Biochemist: The target is a response regulator from Xanthocytophaga, possibly just one domain: MISIPTQQILLIEDNADYRWELACCLETSLSNCQIVTLSENEQALAWLSYAPIQPDLILWSVDMMLRDNFQQIVAIRNNSVCKYVPIVGLADYCNEEWILRCYRMGVKAYVVKPHSKGECLALERIIESFQPITTRPTYV

The starting binder is an antibody Fv: VH: QVQLQESGPGLVKPSETLSLTCAVSGYNNLSRNKFGWIRQPPGKGLEWIGSIYGKDLTLYNPSLKSRVTISVDTSKNQFSLKLSSVTAADTAVYYCAGRPLNNRGDENWGQGTLVTVSS VL: QSVLTQPPSVSAAPGQKVTISCSGSSSNTGIDDPSWYQQLPGTAPKLLIYDNDKLASGIPDRFSGSKSGTSATLGITGLQTGDEADYYCGTWTQNYSFVFGGGTKLEIK

The predicted pose of the binder on its target:
């Protein structure tokens, strides 16, 4: 069986306690993934511009996206290198207005932030749906 | 008012398991708080052991990870530390600490308990 | 092995200002979200600063934090004799570990 490539995930969350807890939980429970974390919105485009390999997925706190009125997402979507990287929003709770805004801005899913291993399972399944198994084979 | 208090044996023999409990009061919902264990060998600096958020989201110091377990018992308002296979190097004052996830400036520490590893 | 370096001690007179530095020494231990702790003699540590520059609950604003590159700095103004303590910096590393600096003893003369 050909091994699945390491999934690269960018997590953008400014709460350090939650950021490191979530990153560790995901990296421990997902097979073959690597989590890179950022603490500030304005770091996103620069990081994507210099990354040797684009991430398969961005997990982004909805609070942070709302705070800068989605300016970094607009910048990413206008960049020819990284504009197609899928973004999943992580929010403290469901809010119909925020969900609609996220959708209009090209966010692929809106997920309530997990706070236990059991709650992480739903997020893990969503992350797995973005893994490009057929696009980057690791053999010949 | 929030209070944390460590309890457990002050003396543990080499190769045995160090077991401590932190009793917590004044937190309304333990599942929305981050709790941790920190130790300080006599005359030395602080060393983070690990933390738990809610019921089961744990982080451990990589140098201790193979020997450490942190858990929460919400029915008793307490969380615990188990450190297996102890040696004299594990002699330290052990502190528990906690803070709400959404108010990280509101951190409280217990008074500390000395645990000596000796025959 | 500690990768956060602090001076072992600093001293100043009452009413003066002091700074305490904390430096990362490798790419794995860049200083992100630095925090600062005070440990008065014979007591448990107390959080002073979190997330680089935010004051913990009940901490007066004569304490301040900042960072530049791989270095963080705690500032204390209007020094009082009750500020005589050990001060520790702390930060997360990329191996999911929280690390403390070695500590700095502040002497008030």
């Amino acid at each position: 069986m050909i091994s699945i490539p390491t999934q690269q995930i960018l997590l953008i969350e400014d709460n350090a306690d939650y950021r490191w807890e979530l990153a560790c939980c995901l990296e421990t429970s997902l097979s073959n993934c690597q989590i890179v974390t950022l603490s500030e919105n304005e770091q996103a485009l620069a990081w994507l511009s210099y990354a040797p390999i684009q991430p398969d997925l961005i997990l982004w706190s909805v609070d942070m996206m709302l705070r800068d009125n989605f300016q970094q997402i607009v910048a990413i979507r206008n960049n020819s290198v990284c504009k197609y990287v899928p973004i999943v929003g992580l929010a403290d709770y469901c809010n119909e207005e925020w969900i609609l805004r996220c959708y209009r801005m090209g966010v692929k899913a809106y997920v309530v932030k997990p706070h236990s291993k059991g709650e992480c399972l739903a997020l893990e399944r969503i992350i797995e749906s973005f893994q490009p198994i057929t696009t980057r084979p690791t053999y010949v | 008012q929030v209070q944390l208090q460590e309890s457990g044996p002050g003396l543990v023999k080499p190769s045995e398991t160090l077991s401590l409990t932190c009793a917590v009061s004044g937190y309304n919902n333990l599942s929305r708080n981050k709790f941790g264990w920190i130790r300080q060998p006599p005359g030395k600096g602080l060393e983070w052991i690990g933390s738990i958020y809610g019921k089961d989201l744990t982080l451990y110091n990589p140098s201790l990870k193979s020997r450490v377990t942190i858990s929460v018992d919400t029915s008793k308002n307490q969380f615990s530390l188990k450190l297996s296979s102890v040696t004299a190097a594990d002699t330290a004052v052990y502190y528990c600490a906690g803070r709400p996830l959404n108010n990280r400036g509101d951190e409280n520490w217990g008074q500390g308990t000395l645990v000596t590893v000796s025959s | 092995q500690s990768v956060l370096t602090q001076p072992p001690s600093v001293s100043a007179a009452p009413g003066q200002k002091v700074t305490i530095s904390c430096s990362g020494s490798s790419s794995n231990t860049g200083i992100d979200d630095p925090s600062w702790y005070q440990q008065l003699p014979g007591t448990a540590p107390k959080l002073l600063i979190y997330d680089n520059d935010k004051l913990a609950s009940g901490i007066p604003d004569r304490f301040s934090g900042s960072k530049s590159g791989t270095s963080a700095t705690l500032g204390i103004t209007g020094l009082q004799t009750g500020d005589e303590a050990d001060y520790y910096c702390g930060t997360w590393t990329q191996n999911y570990s929280f690390v403390f600096g070695g500590g700095t003893k502040l002497e008030i003369k």

How does it sit?

Structural biologist: All structures and binding outcomes here are computed, not measured. Numbering is sequential along each chain; H: and L: mark the antibody's heavy and light chains, and unprefixed residues are the target's.

The Fv covers a helix carrying D17, W20, E21 and C24. H:K34 forms salt bridges with D17 and E21, and H:R99 with D17. CDR-H2 reaches across to H115, S116 and K117, while CDR-L3 lies against W20.

Biochemist: What happens in the first round, with L:Y96→I?

Structural biologist: It is predicted to bind far more weakly. The CDR-L3 tyrosine rests against W20, A23, C24 and E27 and hydrogen-bonds to E27. Isoleucine lacks both ring and hydroxyl, but the variant has no reliable pose to show which matters.

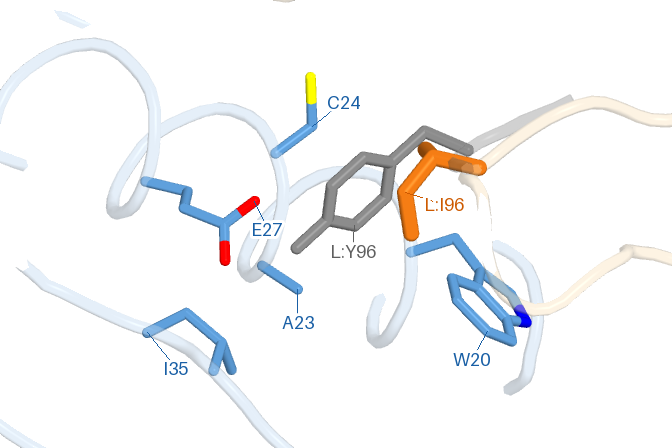
L:Y96→I laid onto the earlier pose near W20, A23, C24 and E27, with the old side chain gray, the new one orange and target residues blue. These views use one predicted model apiece and draw its polar contacts as dashes; only those that persist from model to model count as bonds in the text.

Biochemist: And L:Q94→I, in the same loop?

Structural biologist: It underperforms badly in silico. The glutamine only grazes W20, and the variant cannot be placed with confidence, so contacts don't explain the loss.

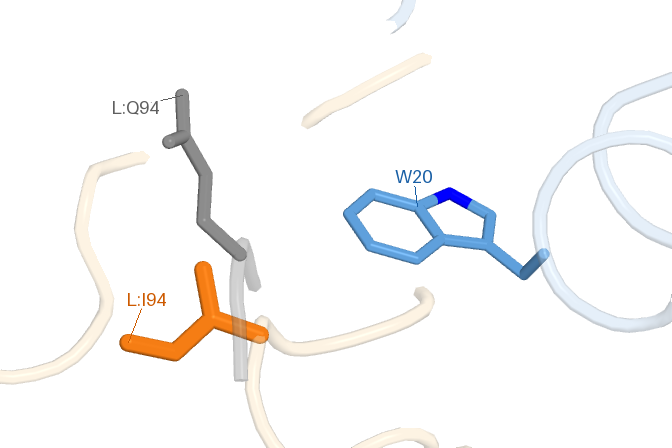
L:Q94→I beside W20.

Biochemist: What about L:Y96→P?

Structural biologist: That is computed to be unfavorable. The binder adopts a different pose, with proline touching A16 instead of the tyrosine's patch. Losing the ring and constraining the backbone may both contribute.

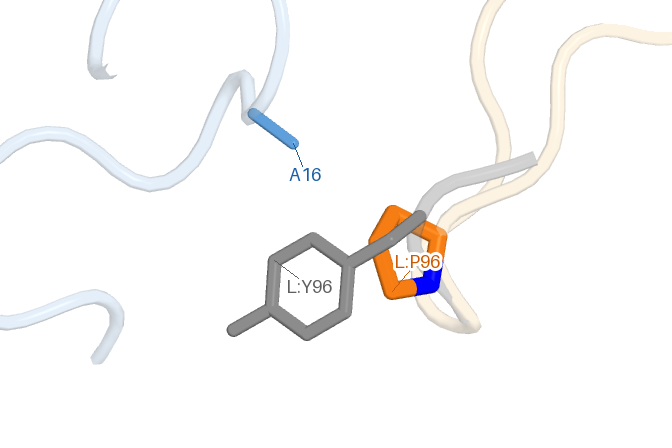
L:Y96→P near A16, with the old binder laid onto the new pose.

Biochemist: How does H:L57→M fare in CDR-H2?

Structural biologist: It is predicted to bind more tightly and becomes the current lead. Leucine touches C25, H115, S116 and K117; methionine keeps H115 and S116 and trades the others for E21. Its flexible, unbranched chain may fit better between helix and loop.

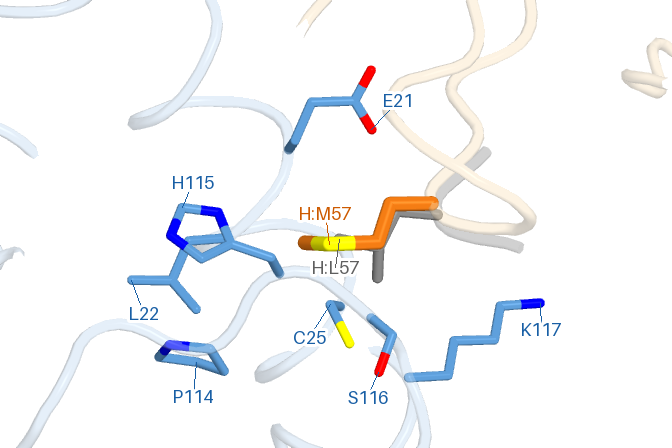
H:L57→M among E21, C25, H115, S116 and K117.

Biochemist: And H:M57→T on that background?

Structural biologist: It underperforms in silico, so methionine stays. Threonine touches K117 and hydrogen-bonds to its backbone, but gives up E21, H115 and S116. It is probably too short to span the gap.

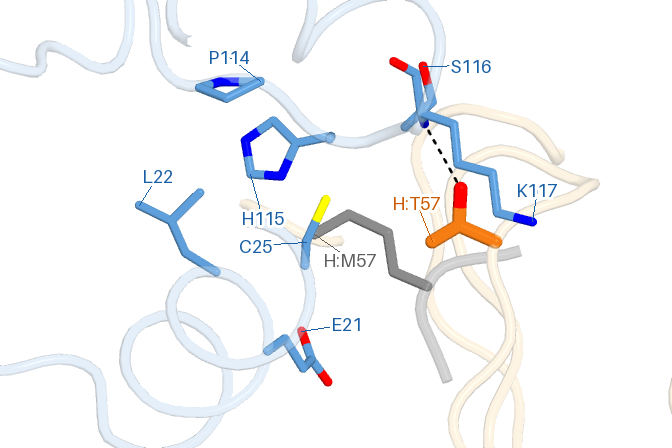
H:M57→T with E21, H115, S116 and K117.

Biochemist: What does L:Y96→F do?

Structural biologist: Predicted binding is much weaker. Phenylalanine touches the same residues as tyrosine but cannot hydrogen-bond to E27, which suggests the hydroxyl matters. Hydrogen bonds from H:S51 to E21 and H:Y53 to H115 also vanish, so the effect may extend further.

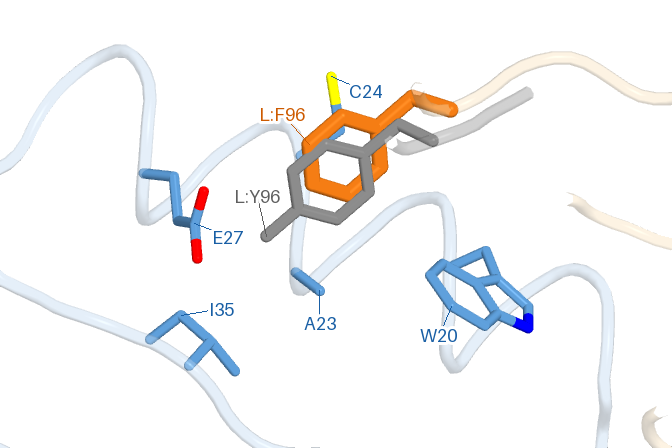
L:Y96→F against W20, A23, C24 and E27.

Biochemist: Next is H:T58→G.

Structural biologist: This mutation is computed to be unfavorable. Threonine only brushes E21, and glycine makes no lasting contact. Neighboring H:M57 shifts from E21 toward C25 and C120, so glycine may loosen CDR-H2.

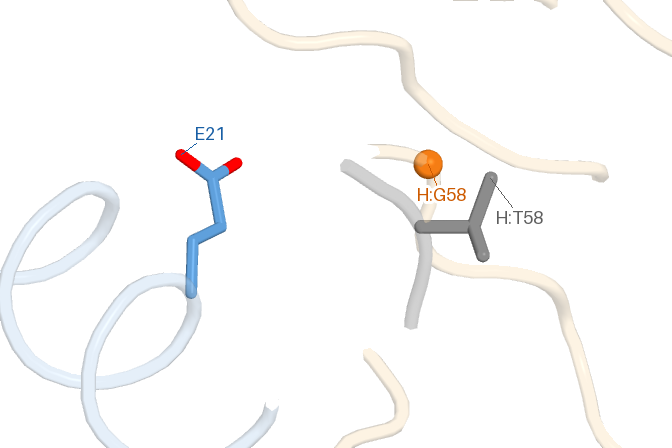
H:T58→G near E21.

Biochemist: And one position along, H:L59→K?

Structural biologist: It is predicted to bind far more weakly. Lysine keeps leucine's contacts with W20, E21 and C24 and adds a salt bridge to E21, while H:S51 loses its hydrogen bond there. Burying a charge beside W20 and C24 plausibly costs more than the bridge repays.

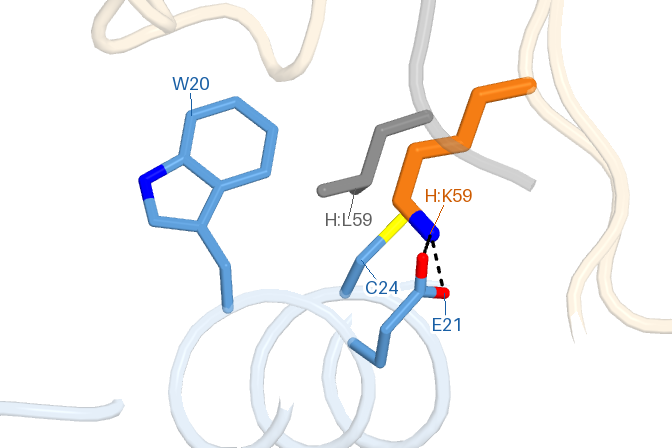
H:L59→K with W20, E21 and C24.

Biochemist: What about H:R99→N in CDR-H3?

Structural biologist: It strongly underperforms in silico. Arginine's salt bridge to D17 disappears, and the shorter, neutral asparagine finds no steady partner. The H:S51 and H:Y53 hydrogen bonds go too, so the bridge may be only part of the cost.

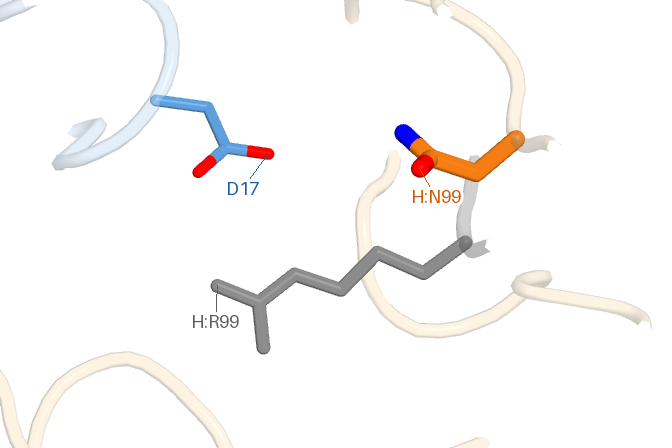
H:R99→N near D17.

Biochemist: And H:R104→K, in that loop too?

Structural biologist: That is computed to be highly unfavorable. In the current lead, arginine hydrogen-bonds to N15, touches A16 and forms a salt bridge with D17. Lysine merely leans on N15, so keeping the charge does not preserve the interactions.

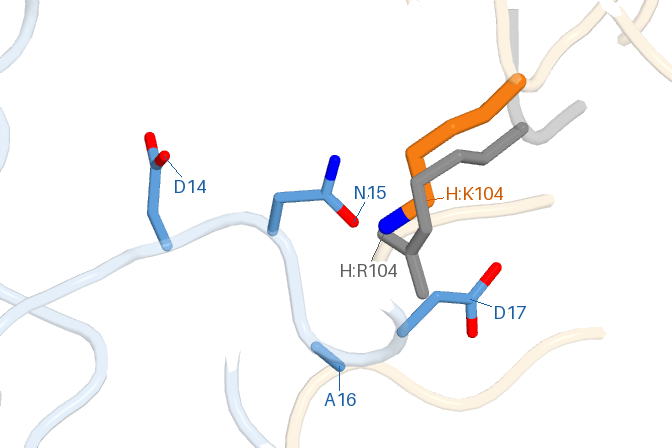
H:R104→K near N15, A16 and D17.

Biochemist: What comes of H:L59→A?

Structural biologist: Binding is predicted to be far weaker. Alanine loses leucine's hold on W20, E21 and C24, probably leaving a gap against the helix. Together with the lysine result, this suggests a need for nonpolar bulk.

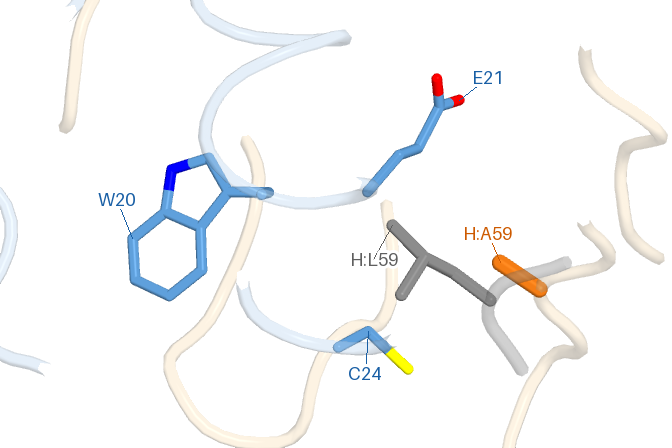
H:L59→A facing W20, E21 and C24.

Biochemist: How about H:R104→P?

Structural biologist: It performs about the same in silico, and the current lead keeps arginine. Proline drops the hydrogen bond and salt bridge and only skims D17, so those interactions appear dispensable. Loop stiffening might compensate, but contacts don't explain why proline is tolerated when lysine isn't.

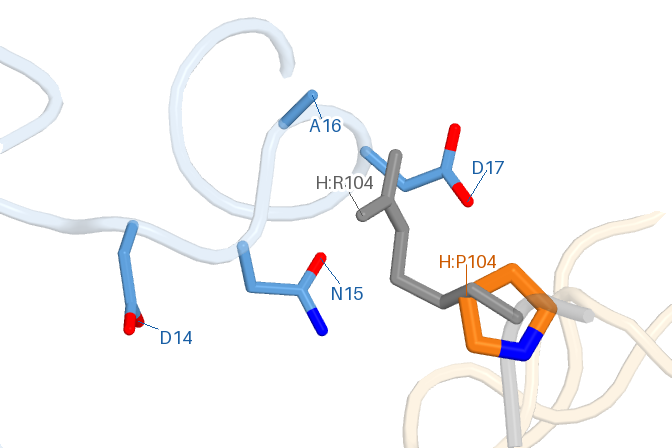
H:R104→P near N15, A16 and D17.

Biochemist: What does H:D56→W do in CDR-H2?

Structural biologist: It is computed to be very unfavorable. Aspartate sits against K117 and hydrogen-bonds to its backbone. Tryptophan is bulky and has no carboxylate to accept such a bond, though without a trustworthy pose that explanation is tentative.

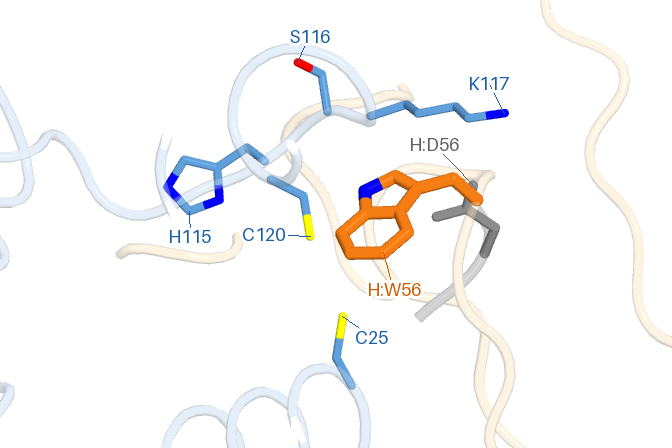
H:D56→W near H115, S116 and K117.

Biochemist: And H:L59→F?

Structural biologist: It outperforms the current lead in silico and replaces it. Phenylalanine keeps E21 and C24 and exchanges W20 for C25, its broad nonpolar face plausibly covering the cysteines better. Nearby, H:Y53 switches its hydrogen bond from H115 to E21, H:M57 leaves E21 and reaches C120, and H:L101 meets H115.

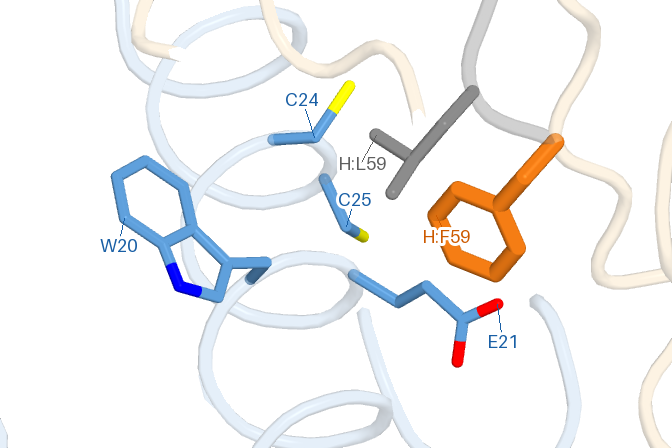
H:L59→F with W20, E21, C24 and C25.

Biochemist: What about L:W92→Y in CDR-L3?

Structural biologist: It is predicted to bind much more weakly. Tyrosine retains tryptophan's hydrogen bond to D17 and contact with W20, but touches A16 instead of E21. H:S51 and H:Y53 lose their hydrogen bonds to E21, and H:F59 leaves C25. The larger indole may keep both chains seated.

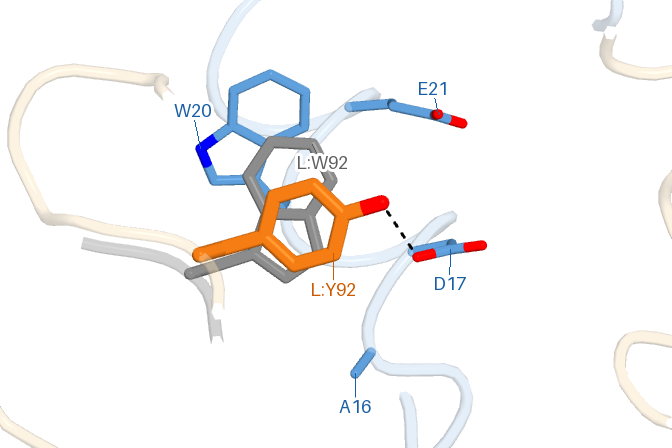
L:W92→Y with A16, D17, W20 and E21.

Biochemist: Which design is best overall?

Structural biologist: The one carrying H:L57→M and H:L59→F. It has a confidently modelled interface and is predicted to bind far more tightly than the start. Its sequence is: VH: QVQLQESGPGLVKPSETLSLTCAVSGYNNLSRNKFGWIRQPPGKGLEWIGSIYGKDMTFYNPSLKSRVTISVDTSKNQFSLKLSSVTAADTAVYYCAGRPLNNRGDENWGQGTLVTVSS VL: QSVLTQPPSVSAAPGQKVTISCSGSSSNTGIDDPSWYQQLPGTAPKLLIYDNDKLASGIPDRFSGSKSGTSATLGITGLQTGDEADYYCGTWTQNYSFVFGGGTKLEIK

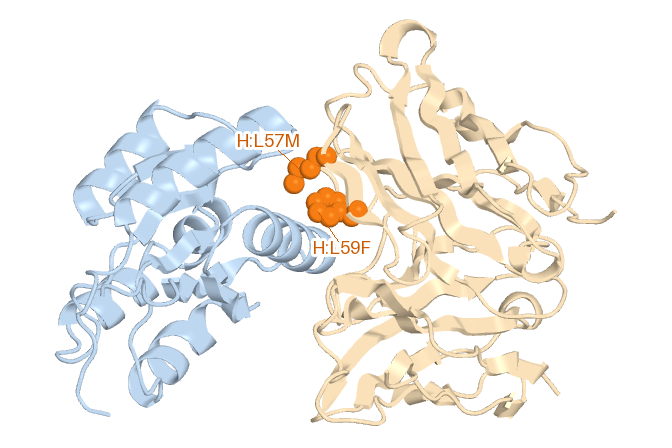
The final complex, target pale blue and binder pale orange, with side chains that differ from the start as orange spheres.

Biochemist: So what does this target want from a binder?

Structural biologist: The predictions favor large, uncharged side chains along the helix: phenylalanine at H:59 over C24 and C25, tryptophan at L:92 against W20, and tyrosine at L:96, its hydroxyl reaching E27. Flexible methionine at H:57 suits the P114–S116 loop and C120, with H:D56 bonding to the K117 backbone.

Polar partners meet the charges: H:K34 at D17 and E21, H:S51 and H:Y53 at E21, and L:D32 and L:D33 at R19, although none of these was mutated.

The predictions also favor keeping H:T58 and L:Q94 despite their light contacts, and H:R99, although its salt bridge is absent from the final model. They disfavor lysine at H:59 or H:104, tryptophan at H:56, and smaller side chains at H:57, H:59, L:92 or L:96.